The starting design is a 63-residue helical minibinder that lays its second, third and fourth helices against a flavodoxin-like domain-containing protein from the Terrabacteria group.

Target sequence: MSYAILYNSASGNTRSVADALERALAQAGVEVVWGEIRSGGMEDALALAAPADAVLVGFWCDKGSCTPEVADVLAGLAGKRVFLFGTAGFGGAPEYFEQILGRVREHLPEGAEYLGGAMCQGKMGDAVRARYEAMLAKQPGDARIQAMIENFDAARSHPDADDLARIATAAKQALGL

Starting binder: QKAFSKMSKKELVKLAFGLEEIMFTMIVEDDGENPDKAIEDLDALFNGSPDALPKLFKFLNGQ

Folding the sequences together gives this model.
Amino acid sequence: MSYAILYNSASGNTRSVADALERALAQAGVEVVWGEIRSGGMEDALALAAPADAVLVGFWCDKGSCTPEVADVLAGLAGKRVFLFGTAGFGGAPEYFEQILGRVREHLPEGAEYLGGAMCQGKMGDAVRARYEAMLAKQPGDARIQAMIENFDAARSHPDADDLARIATAAKQALGL
Amino acid sequence: QKAFSKMSKKELVKLAFGLEEIMFTMIVEDDGENPDKAIEDLDALFNGSPDALPKLFKFLNGQ
């Protein structure tokens, strides 16, 4: 049984999860290859997955789902067992993550076996905070904008070690390792 | 409109997706040059409620 980890990452959050998964699979004694899904890189990503029986696909939450390049790769995974992992900036509510995972899962073809997924919060880029501060300057004391800044600050420490351990455990369980 | 304390978890997640759209417009499409539009979009999404986003983030963070 061989494995492939394919991931798309904007700010490095999803790369951190992919790194933790690669280490966890290697420690379990399985053969694993990994690669980043880049814009226009569907063919290269699918070539990495071709010899694997199971594929772990990593995404970041883009408008409640995944990026187009992740969707394109997922659509090509017929015959594979697939585990999804992902990151999102807004927090860790299980219901939020399950809705995102459900939307991303819809890209899998009928011939793929969905093994489940796991997500964690991820830090957002500093440009986001600068934009929130510009909004607050227009509406000083606005509790809504203050809450957005508080969420940004809370997300800064994520993915953390507990996130990575939880996702690695979920992946190993889904894979029967 | 519905009070946030009465919304289902599924409805709250839909609002989170709406907020993500506002952030995408603000960060990517407008490059941060239009904070007045972002505020207008927040008003439209949350119907001007000042406690809606604090409550949404409490839900999202498991509080």
């Amino acid at each position: 049984m061989s494995y492939a980890i394919l991931y798309n990452s904007a700010s490095g959050n999803t790369r951190s999860v992919a790194d933790a998964l690669e280490r966890a699979l290697a420690q379990a004694g399985v053969e694993v290859v990994w690669g980043e899904i880049r814009s226009g890189g569907m063919e290269d990503a699918l070539a990495l997955a071709a010899p694997a029986d199971a594929v772990l696909v990593g995404f970041w939450c883009d408008k409640g789902s995944c990026t187009p390049e992740v969707a394109d790769v997922l659509a090509g995974l017929a015959g594979k067992r697939v585990f999804l992992f992902g990151t999102a900036g807004f927090g860790g509510a299980p219901e939020y993550f399950e809705q995102i995972l459900g939307r991303v899962r819809e890209h899998l073809p009928e011939g793929a076996e969905y093994l489940g997924g796991a997500m964690c919060q991820g830090k957002m880029g500093d440009a986001v905070r600068a934009r929130y501060e510009a909004m607050l300057a227009k509406q000083p004391g606005d509790a809504r904008i203050q809450a957005m800044i508080e969420n940004f600050d809370a997300a800064r420490s994520h993915p953390d070690a507990d996130d990575l351990a939880r996702i690695a455990t979920a992946a190993k369980q889904a894979l029967g390792l | 409109q519905k009070a946030f304390s009465k919304m289902s978890k599924k409805e709250l997640v839909k609002l989170a997706f709406g907020l993500e759209e506002i952030m995408f417009t603000m960060i990517v499409e407008d490059d941060g040059e239009n904070p007045d539009k972002a505020i207008e979009d927040l008003d439209a999404l949350f119907n001007g409620s000042p406690d809606a986003l604090p409550k949404l983030f409490k839900f999202l963070n498991g509080q």

All structures here are predicted, and each verdict on binding is computed from the modelled interface, not measured.

Helix 2 runs across the target's Tyr96 and Phe90 toward Val128 and Tyr132, presenting the binder's Val13, Phe17, Glu20 and Met23. Helix 3 covers the target's Met135 and forms salt bridges to its Lys138 and Arg144. Helix 4 crosses the target's Met148 and brings the binder's Phe59 and Leu60 to the target loop spanning Phe90 to Ala93. This design is the first incumbent, the best so far, on which mutations are made until another displaces it.

Mutating phenylalanine 59 to valine sends computed binding far down. The ring rested on the target's Ala93, which valine only grazes. Helix 2 suffers too, losing the salt bridge from Lys9 to the target's Glu95 and the hydrogen bond from Glu20 to the target's Tyr96. Bulk at position 59 may therefore help seat this whole end of the binder.

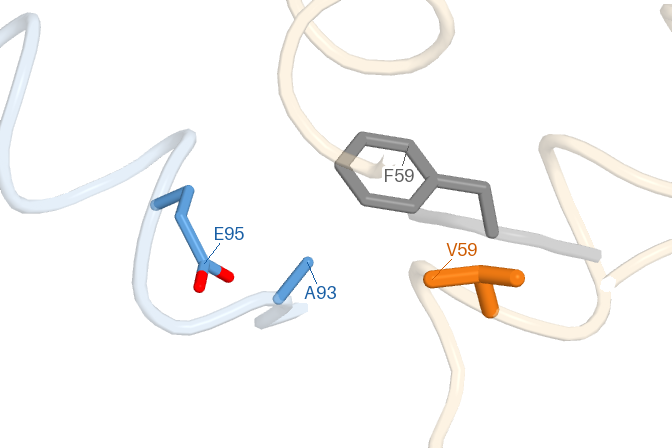
Phenylalanine 59 to valine beside Ala93 and Glu95, with the old side chain gray, the new one orange and target residues blue. Dashes in these pictures mark polar contacts in a single prediction; the text counts only contacts that most of the models share.

With phenylalanine 24 changed to serine, the design ranks lower. Serine still touches the target's Lys63, but the binder's Ile27 leaves target Val128 and Arg131, and the binder's Asp31 loses its backbone hydrogen bond to that arginine. The cost seems to lie in a loosened end of helix 2.

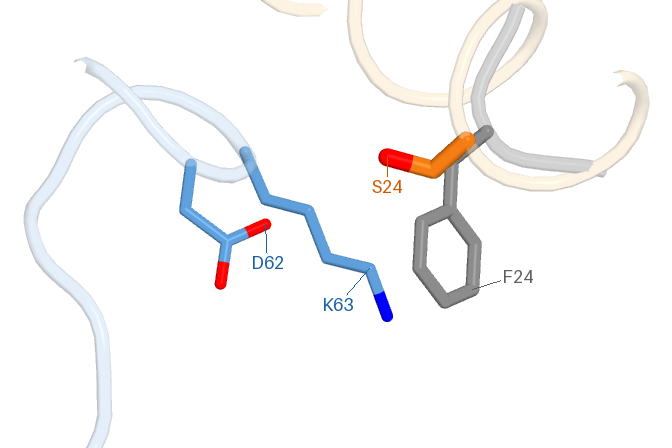
Phenylalanine 24 to serine, with the target's Asp62 and Lys63.

Phenylalanine 17 to tyrosine gives a far lower predicted affinity. The original ring nestles among the target's Gly64, Tyr96, Gln99, Ile100 and Arg103, whereas tyrosine loses Gln99 and Ile100. The added hydroxyl probably needs more room, or a more polar setting, than this niche offers.

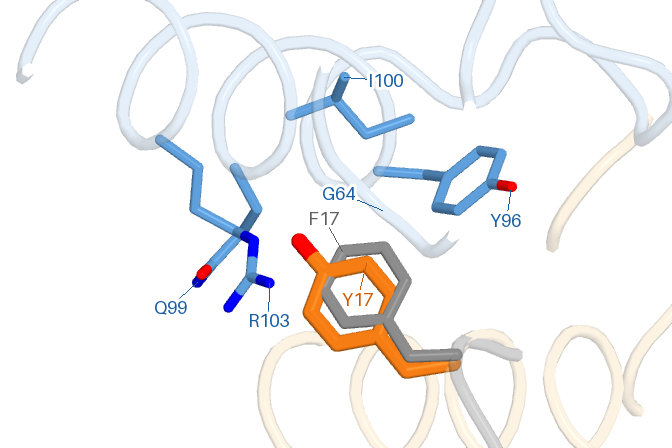
Phenylalanine 17 to tyrosine among the target's Gly64, Tyr96, Gln99, Ile100 and Arg103.

The next design combines lysine 9 to serine, glycine 32 to glutamate and asparagine 61 to leucine, and it ranks lower. Serine stays against the target's Glu95 but has no charge to pair with it. The new glutamate leans on the target's Arg131, while the binder's Asp31 loses its salt bridge there. Leucine reaches the target's Ala154, where asparagine only skimmed the Phe90 loop and its surroundings. Lost charge pairs may outweigh the added packing, though the mutations cannot be judged separately.

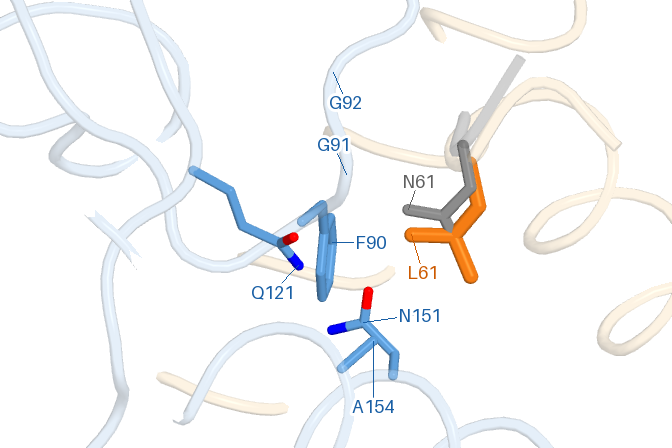
Asparagine 61 to leucine near the target's Phe90, Gly91, Gly92, Gln121, Asn151 and Ala154.

Computed binding goes down when valine 13 becomes threonine. The two are nearly the same shape, and threonine keeps the target's Tyr96 and Gln99, but contact with its Glu95 disappears. Trading a methyl for a hydroxyl plausibly costs nonpolar packing against this target helix.

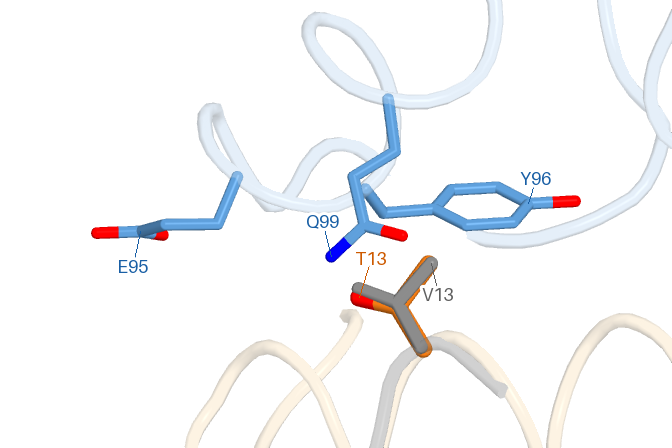
Valine 13 to threonine, facing the target's Glu95, Tyr96 and Gln99.

Leucine 42 to lysine, proline 50 to valine and leucine 53 to tryptophan together rank far lower. Both leucines lay against the target's Arg144 and Met148, with the proline at the fringe. The variant cannot be placed reliably, so its contacts are unknown. A positive charge beside that arginine and an oversized ring are both reasonable suspects.

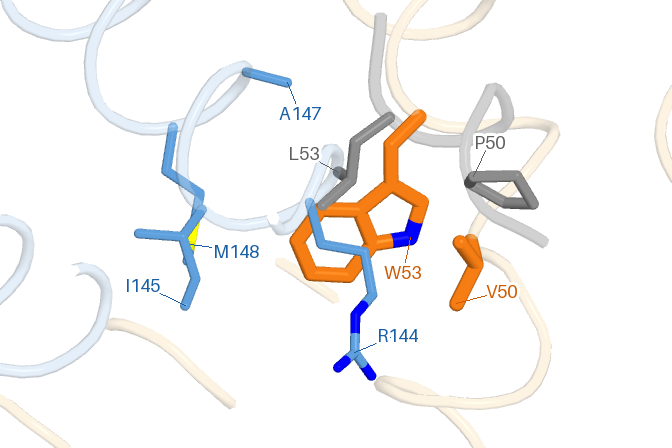
Leucine 53 to tryptophan and proline 50 to valine, with the target's Arg144, Ile145, Ala147 and Met148.

Changing valine 13 to leucine, isoleucine 39 to phenylalanine and phenylalanine 59 to asparagine lowers predicted affinity sharply. These mutations touch every contacting helix, at sites that faced the target's Tyr96, Met135 and Ala93 respectively. No dependable arrangement of the complex emerges, and the blame cannot be apportioned.

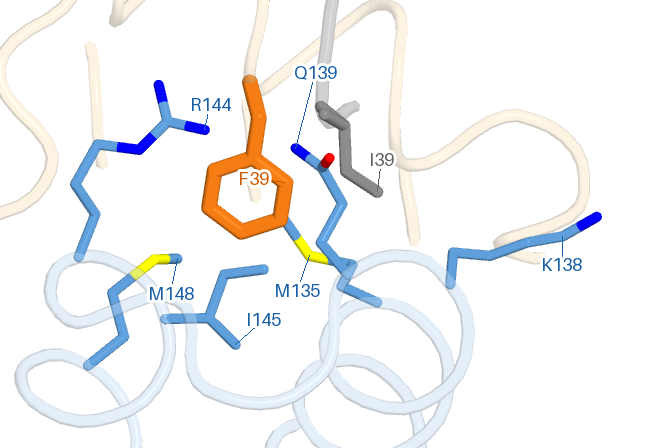
Isoleucine 39 to phenylalanine, overlaid on the incumbent's pose, near the target's Met135, Lys138, Gln139 and Ile145.

A design with leucine 53 to glutamine, leucine 60 to lysine and asparagine 61 to threonine ranks lower. None of the new residues keeps a stable hold on the target. Position 53 gives up target Arg144 and Met148, while position 60 gives up target Phe90 and Tyr96 and its backbone hydrogen bonds to Gly92 and Ala93. Polar replacements for the leucines appear to release helix 4 from a largely hydrophobic surface.

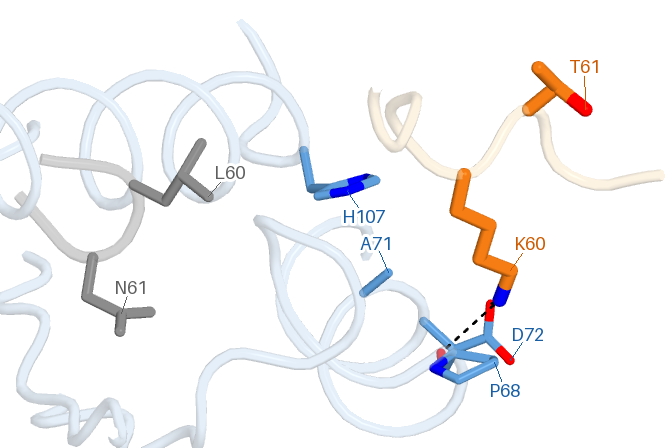
Leucine 60 to lysine and asparagine 61 to threonine, with the old binder superimposed on the new pose and the target's Pro68, Ala71, Asp72 and His107 drawn.

When phenylalanine 17 is mutated to glutamate, computed binding goes down. The carboxylate forms a salt bridge with the target's Arg103 but abandons the rest of the ring's niche. That pairing may explain why the drop is smaller than with tyrosine, yet both results suggest that the site prefers a wholly nonpolar ring.

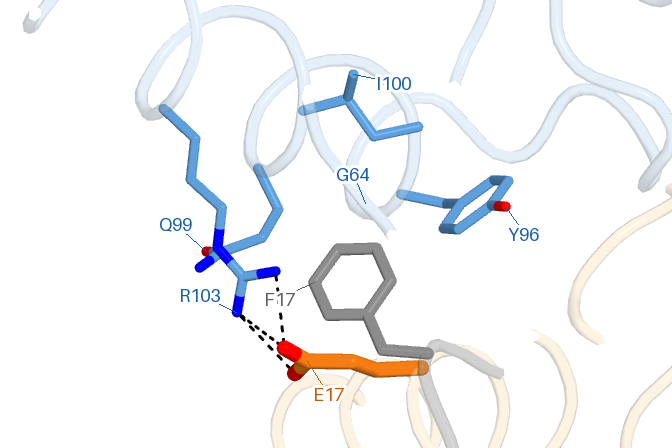
Phenylalanine 17 to glutamate, with the target's Gly64, Tyr96, Gln99, Ile100 and Arg103.

Leucine 60 to threonine ranks far below the incumbent. Threonine touches only the target's Ala93, losing the aromatic pair Phe90 and Tyr96 and the backbone hydrogen bonds to the loop. The binder's Glu20 also loses its hydrogen bond to target Tyr96. Backbone bonds need no particular side chain in principle, so leucine's packing probably holds the main chain where they can form.

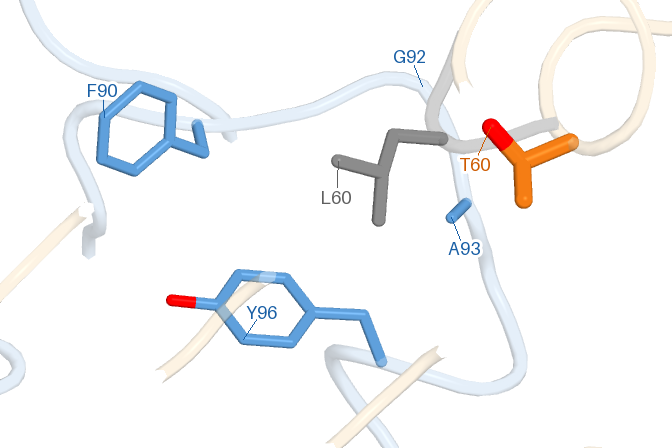
Leucine 60 to threonine beside the target's Phe90, Gly92, Ala93 and Tyr96.

With glutamate 20 to lysine, isoleucine 27 to phenylalanine and leucine 53 to methionine, predicted affinity is much lower. Methionine keeps leucine's partners, and phenylalanine adds the target's Ala127. Lysine, however, loses glutamate's hydrogen bonds to the target's Gly64 backbone and Tyr96, and merely brushes its Cys61 and Phe90. The charge reversal is the likeliest cause, though it is not tested alone.

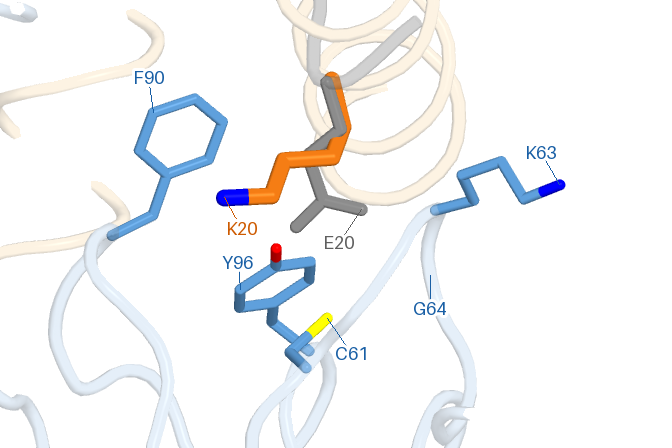
Glutamate 20 to lysine among the target's Cys61, Lys63, Gly64, Phe90 and Tyr96.

Alanine 38 to isoleucine, isoleucine 39 to valine and leucine 53 to phenylalanine bring a steep fall in computed binding. The first two positions sat on the target's Met135 and the third on its Arg144 and Met148. Crowding where the small alanine fitted is conceivable, but the variant's placement is too uncertain for contacts to explain the result.

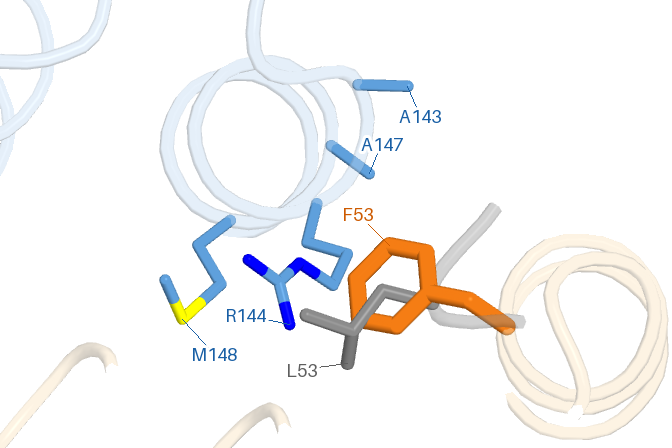
Leucine 53 to phenylalanine, with the target's Ala143, Arg144, Ala147 and Met148.

Methionine 23 to isoleucine, valine 28 to glutamine and isoleucine 39 to phenylalanine together rank higher, and all three pass into the new incumbent. Ile23 keeps the target's Phe90, Val128 and Tyr132, and position 28 stays out of the interface. Phe39 retains the target's Met135 and Gln139 while exchanging Lys138 for the hydrophobic Ile145. The binder's Ala16 and Glu20 also settle against target Phe90 and Tyr96 respectively, although its Asp31 lets go of target Arg131. Better nonpolar packing is a plausible reason for the gain, but no single mutation can claim it.

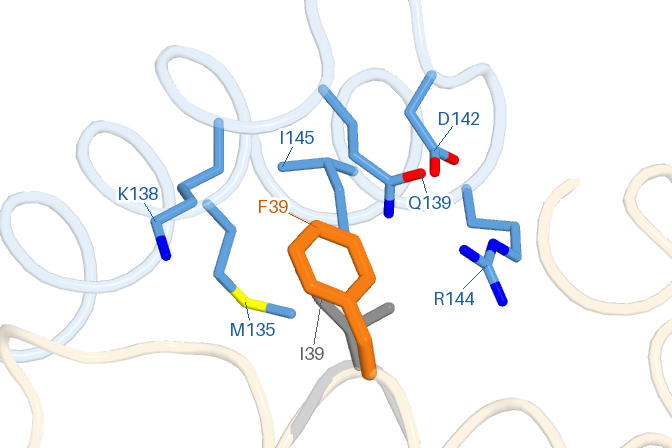
Isoleucine 39 to phenylalanine among the target's Met135, Lys138, Gln139, Asp142, Arg144 and Ile145.

On this background, glutamine 63 to arginine leaves predicted affinity about the same and is not kept. Neither side chain at the binder's C terminus engages the target consistently. Contacts shuffle elsewhere, including a new salt bridge from the binder's Asp30 to the target's Arg131, without a net benefit.

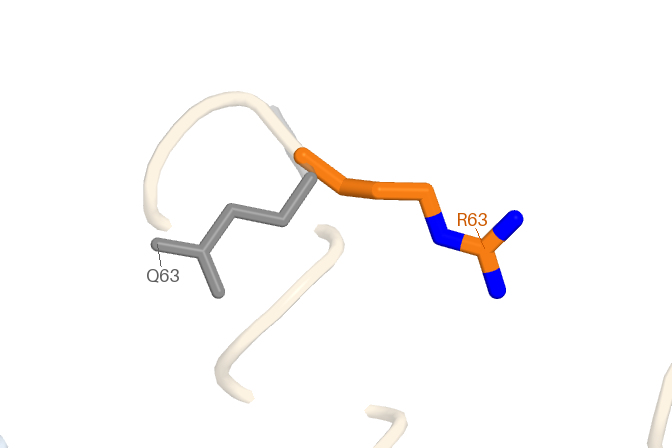
Glutamine 63 to arginine, with no target residue near enough to draw.

Mutating glutamate 20 to leucine drops the design far down the ranking. Glutamate lay against the target's Phe90 and Tyr96 and hydrogen-bonded to the tyrosine. The leucine variant yields no trustworthy docking geometry, but its side chain cannot make that bond, which suggests that this site needs a polar tip despite its aromatic walls.

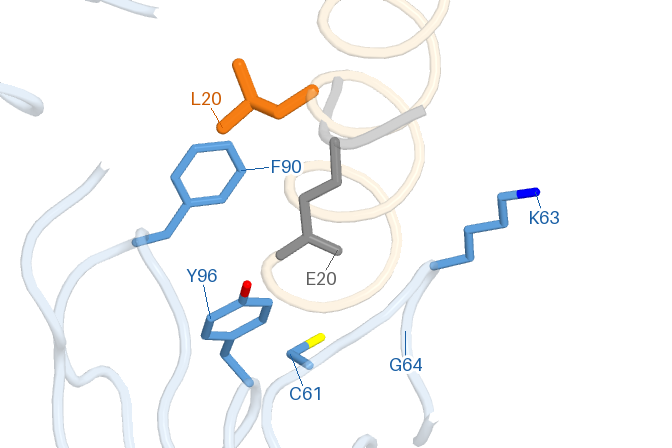
Glutamate 20 to leucine, overlaid on the incumbent's pose, with the target's Cys61, Lys63, Gly64, Phe90 and Tyr96.

For valine 13 to leucine, glutamate 20 to glutamine and leucine 60 to methionine, computed binding is far lower. Glutamine preserves the hydrogen bond to the target's Tyr96 and adds one to its Cys61 backbone. Leu13 loses the target's Gln99, however, and Met60 loses both target Phe90 and the backbone bond to Gly92. Shape may matter as much as hydrophobicity at those positions, though the effects are entangled.

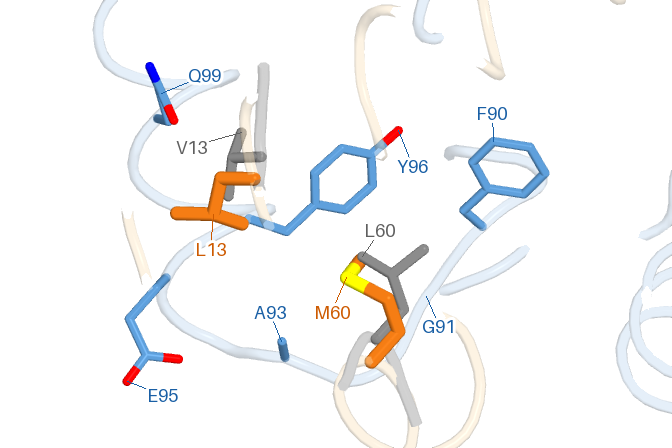
Leucine 60 to methionine and valine 13 to leucine, with the target's Phe90, Gly91, Ala93, Glu95, Tyr96 and Gln99.

Glutamate 20 to glutamine, now with threonine 25 to aspartate and glutamate 33 to glycine, ranks about level with the incumbent, which stays. Gln20 hydrogen-bonds to the backbone of the target's Cys61 and Gly64 instead of to Tyr96. Asp25 makes no lasting contact, and Gly33 scarcely reaches the target's Arg131. At least in this company, a neutral hydrogen-bonding group seems able to replace the charge at position 20.

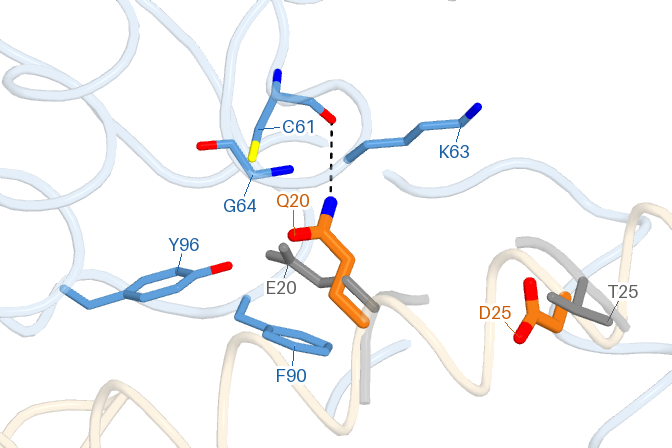
Glutamate 20 to glutamine and threonine 25 to aspartate, with the target's Cys61, Lys63, Gly64, Phe90 and Tyr96.

Combining leucine 19 to methionine, glutamate 20 to glutamine and serine 49 to aspartate makes predicted affinity far lower. Met19 and Gln20 still meet the target's Phe90, the bond to its Tyr96 survives, and Asp49 loses only a glancing contact with target Arg144. The binder's Ala16 slips off Phe90, and its Ile23 shifts from target Val128 to Met148. These modest changes do not readily explain so large a fall.

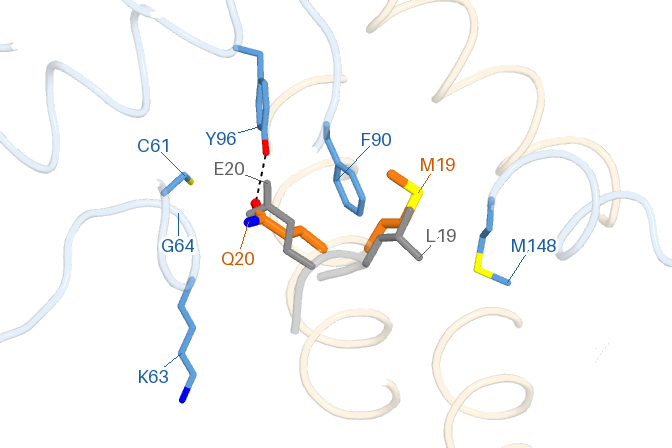
Glutamate 20 to glutamine and leucine 19 to methionine near the target's Cys61, Lys63, Gly64, Phe90, Tyr96 and Met148.

Phenylalanine 59 to tryptophan raises computed binding, and the design becomes the incumbent. The larger indole keeps the target's Ala93 and extends to its Glu95, while the binder's Ile23 picks up target Met148. Set beside the large loss with valine, this suggests that the position rewards a broad aromatic surface.

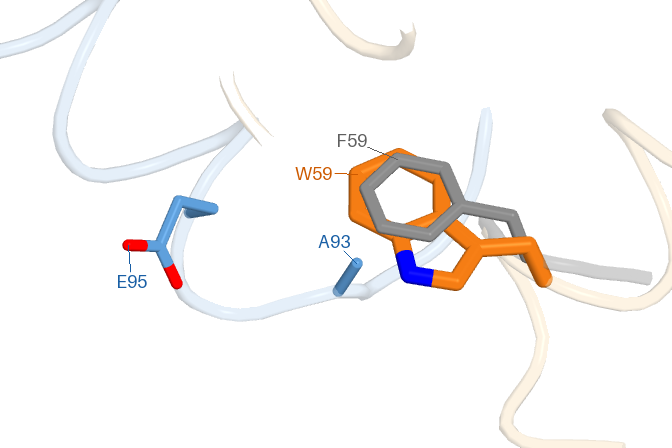
Phenylalanine 59 to tryptophan beside the target's Ala93 and Glu95.

That design is the best overall and ranks far higher than the start. It carries methionine 23 to isoleucine, valine 28 to glutamine, isoleucine 39 to phenylalanine and phenylalanine 59 to tryptophan, and its interface is predicted with confidence.

Final binder: QKAFSKMSKKELVKLAFGLEEIIFTMIQEDDGENPDKAFEDLDALFNGSPDALPKLFKWLNGQ

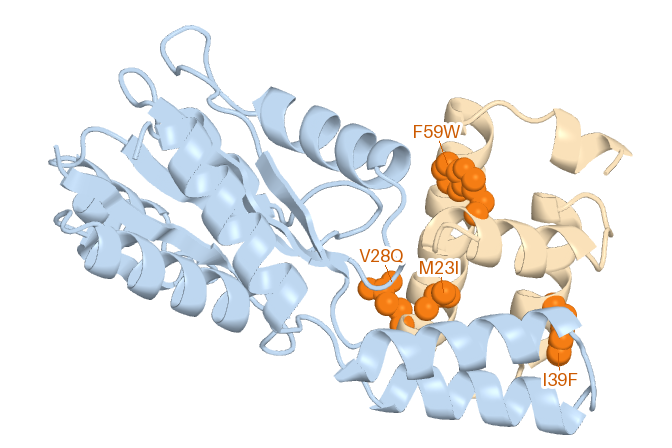
The final complex, with the target pale blue, the binder pale orange and side chains that differ from the start as orange spheres.

The predictions favor a binder that closely surrounds the target's Phe90 and Tyr96. On helix 2, that means valine at 13, phenylalanine at 17 and a hydrogen-bonding side chain at 20, where glutamate is safest and glutamine holds level in only one combination. On helix 4, it means a large aromatic at 59, preferably tryptophan, and leucine at 60, with its backbone paired to the target's Gly92 and Ala93.

Farther out, the favored design keeps Phe24 against the target's Lys63 and covers the target's Val128, Met135, Ile145 and Met148 with hydrophobic residues, including Ile23, Phe39, Leu53 and Phe57. Ile23 and Phe39 are supported only as part of a joint change, and Phe57 is never varied. Binder aspartates pair with the target's Arg131, Lys138 and Arg144 around the rim. The predictions argue against added polarity at binder positions 13, 17 and 60, small residues at 24 and 59, and a purely nonpolar or, less certainly, a positively charged side chain at 20.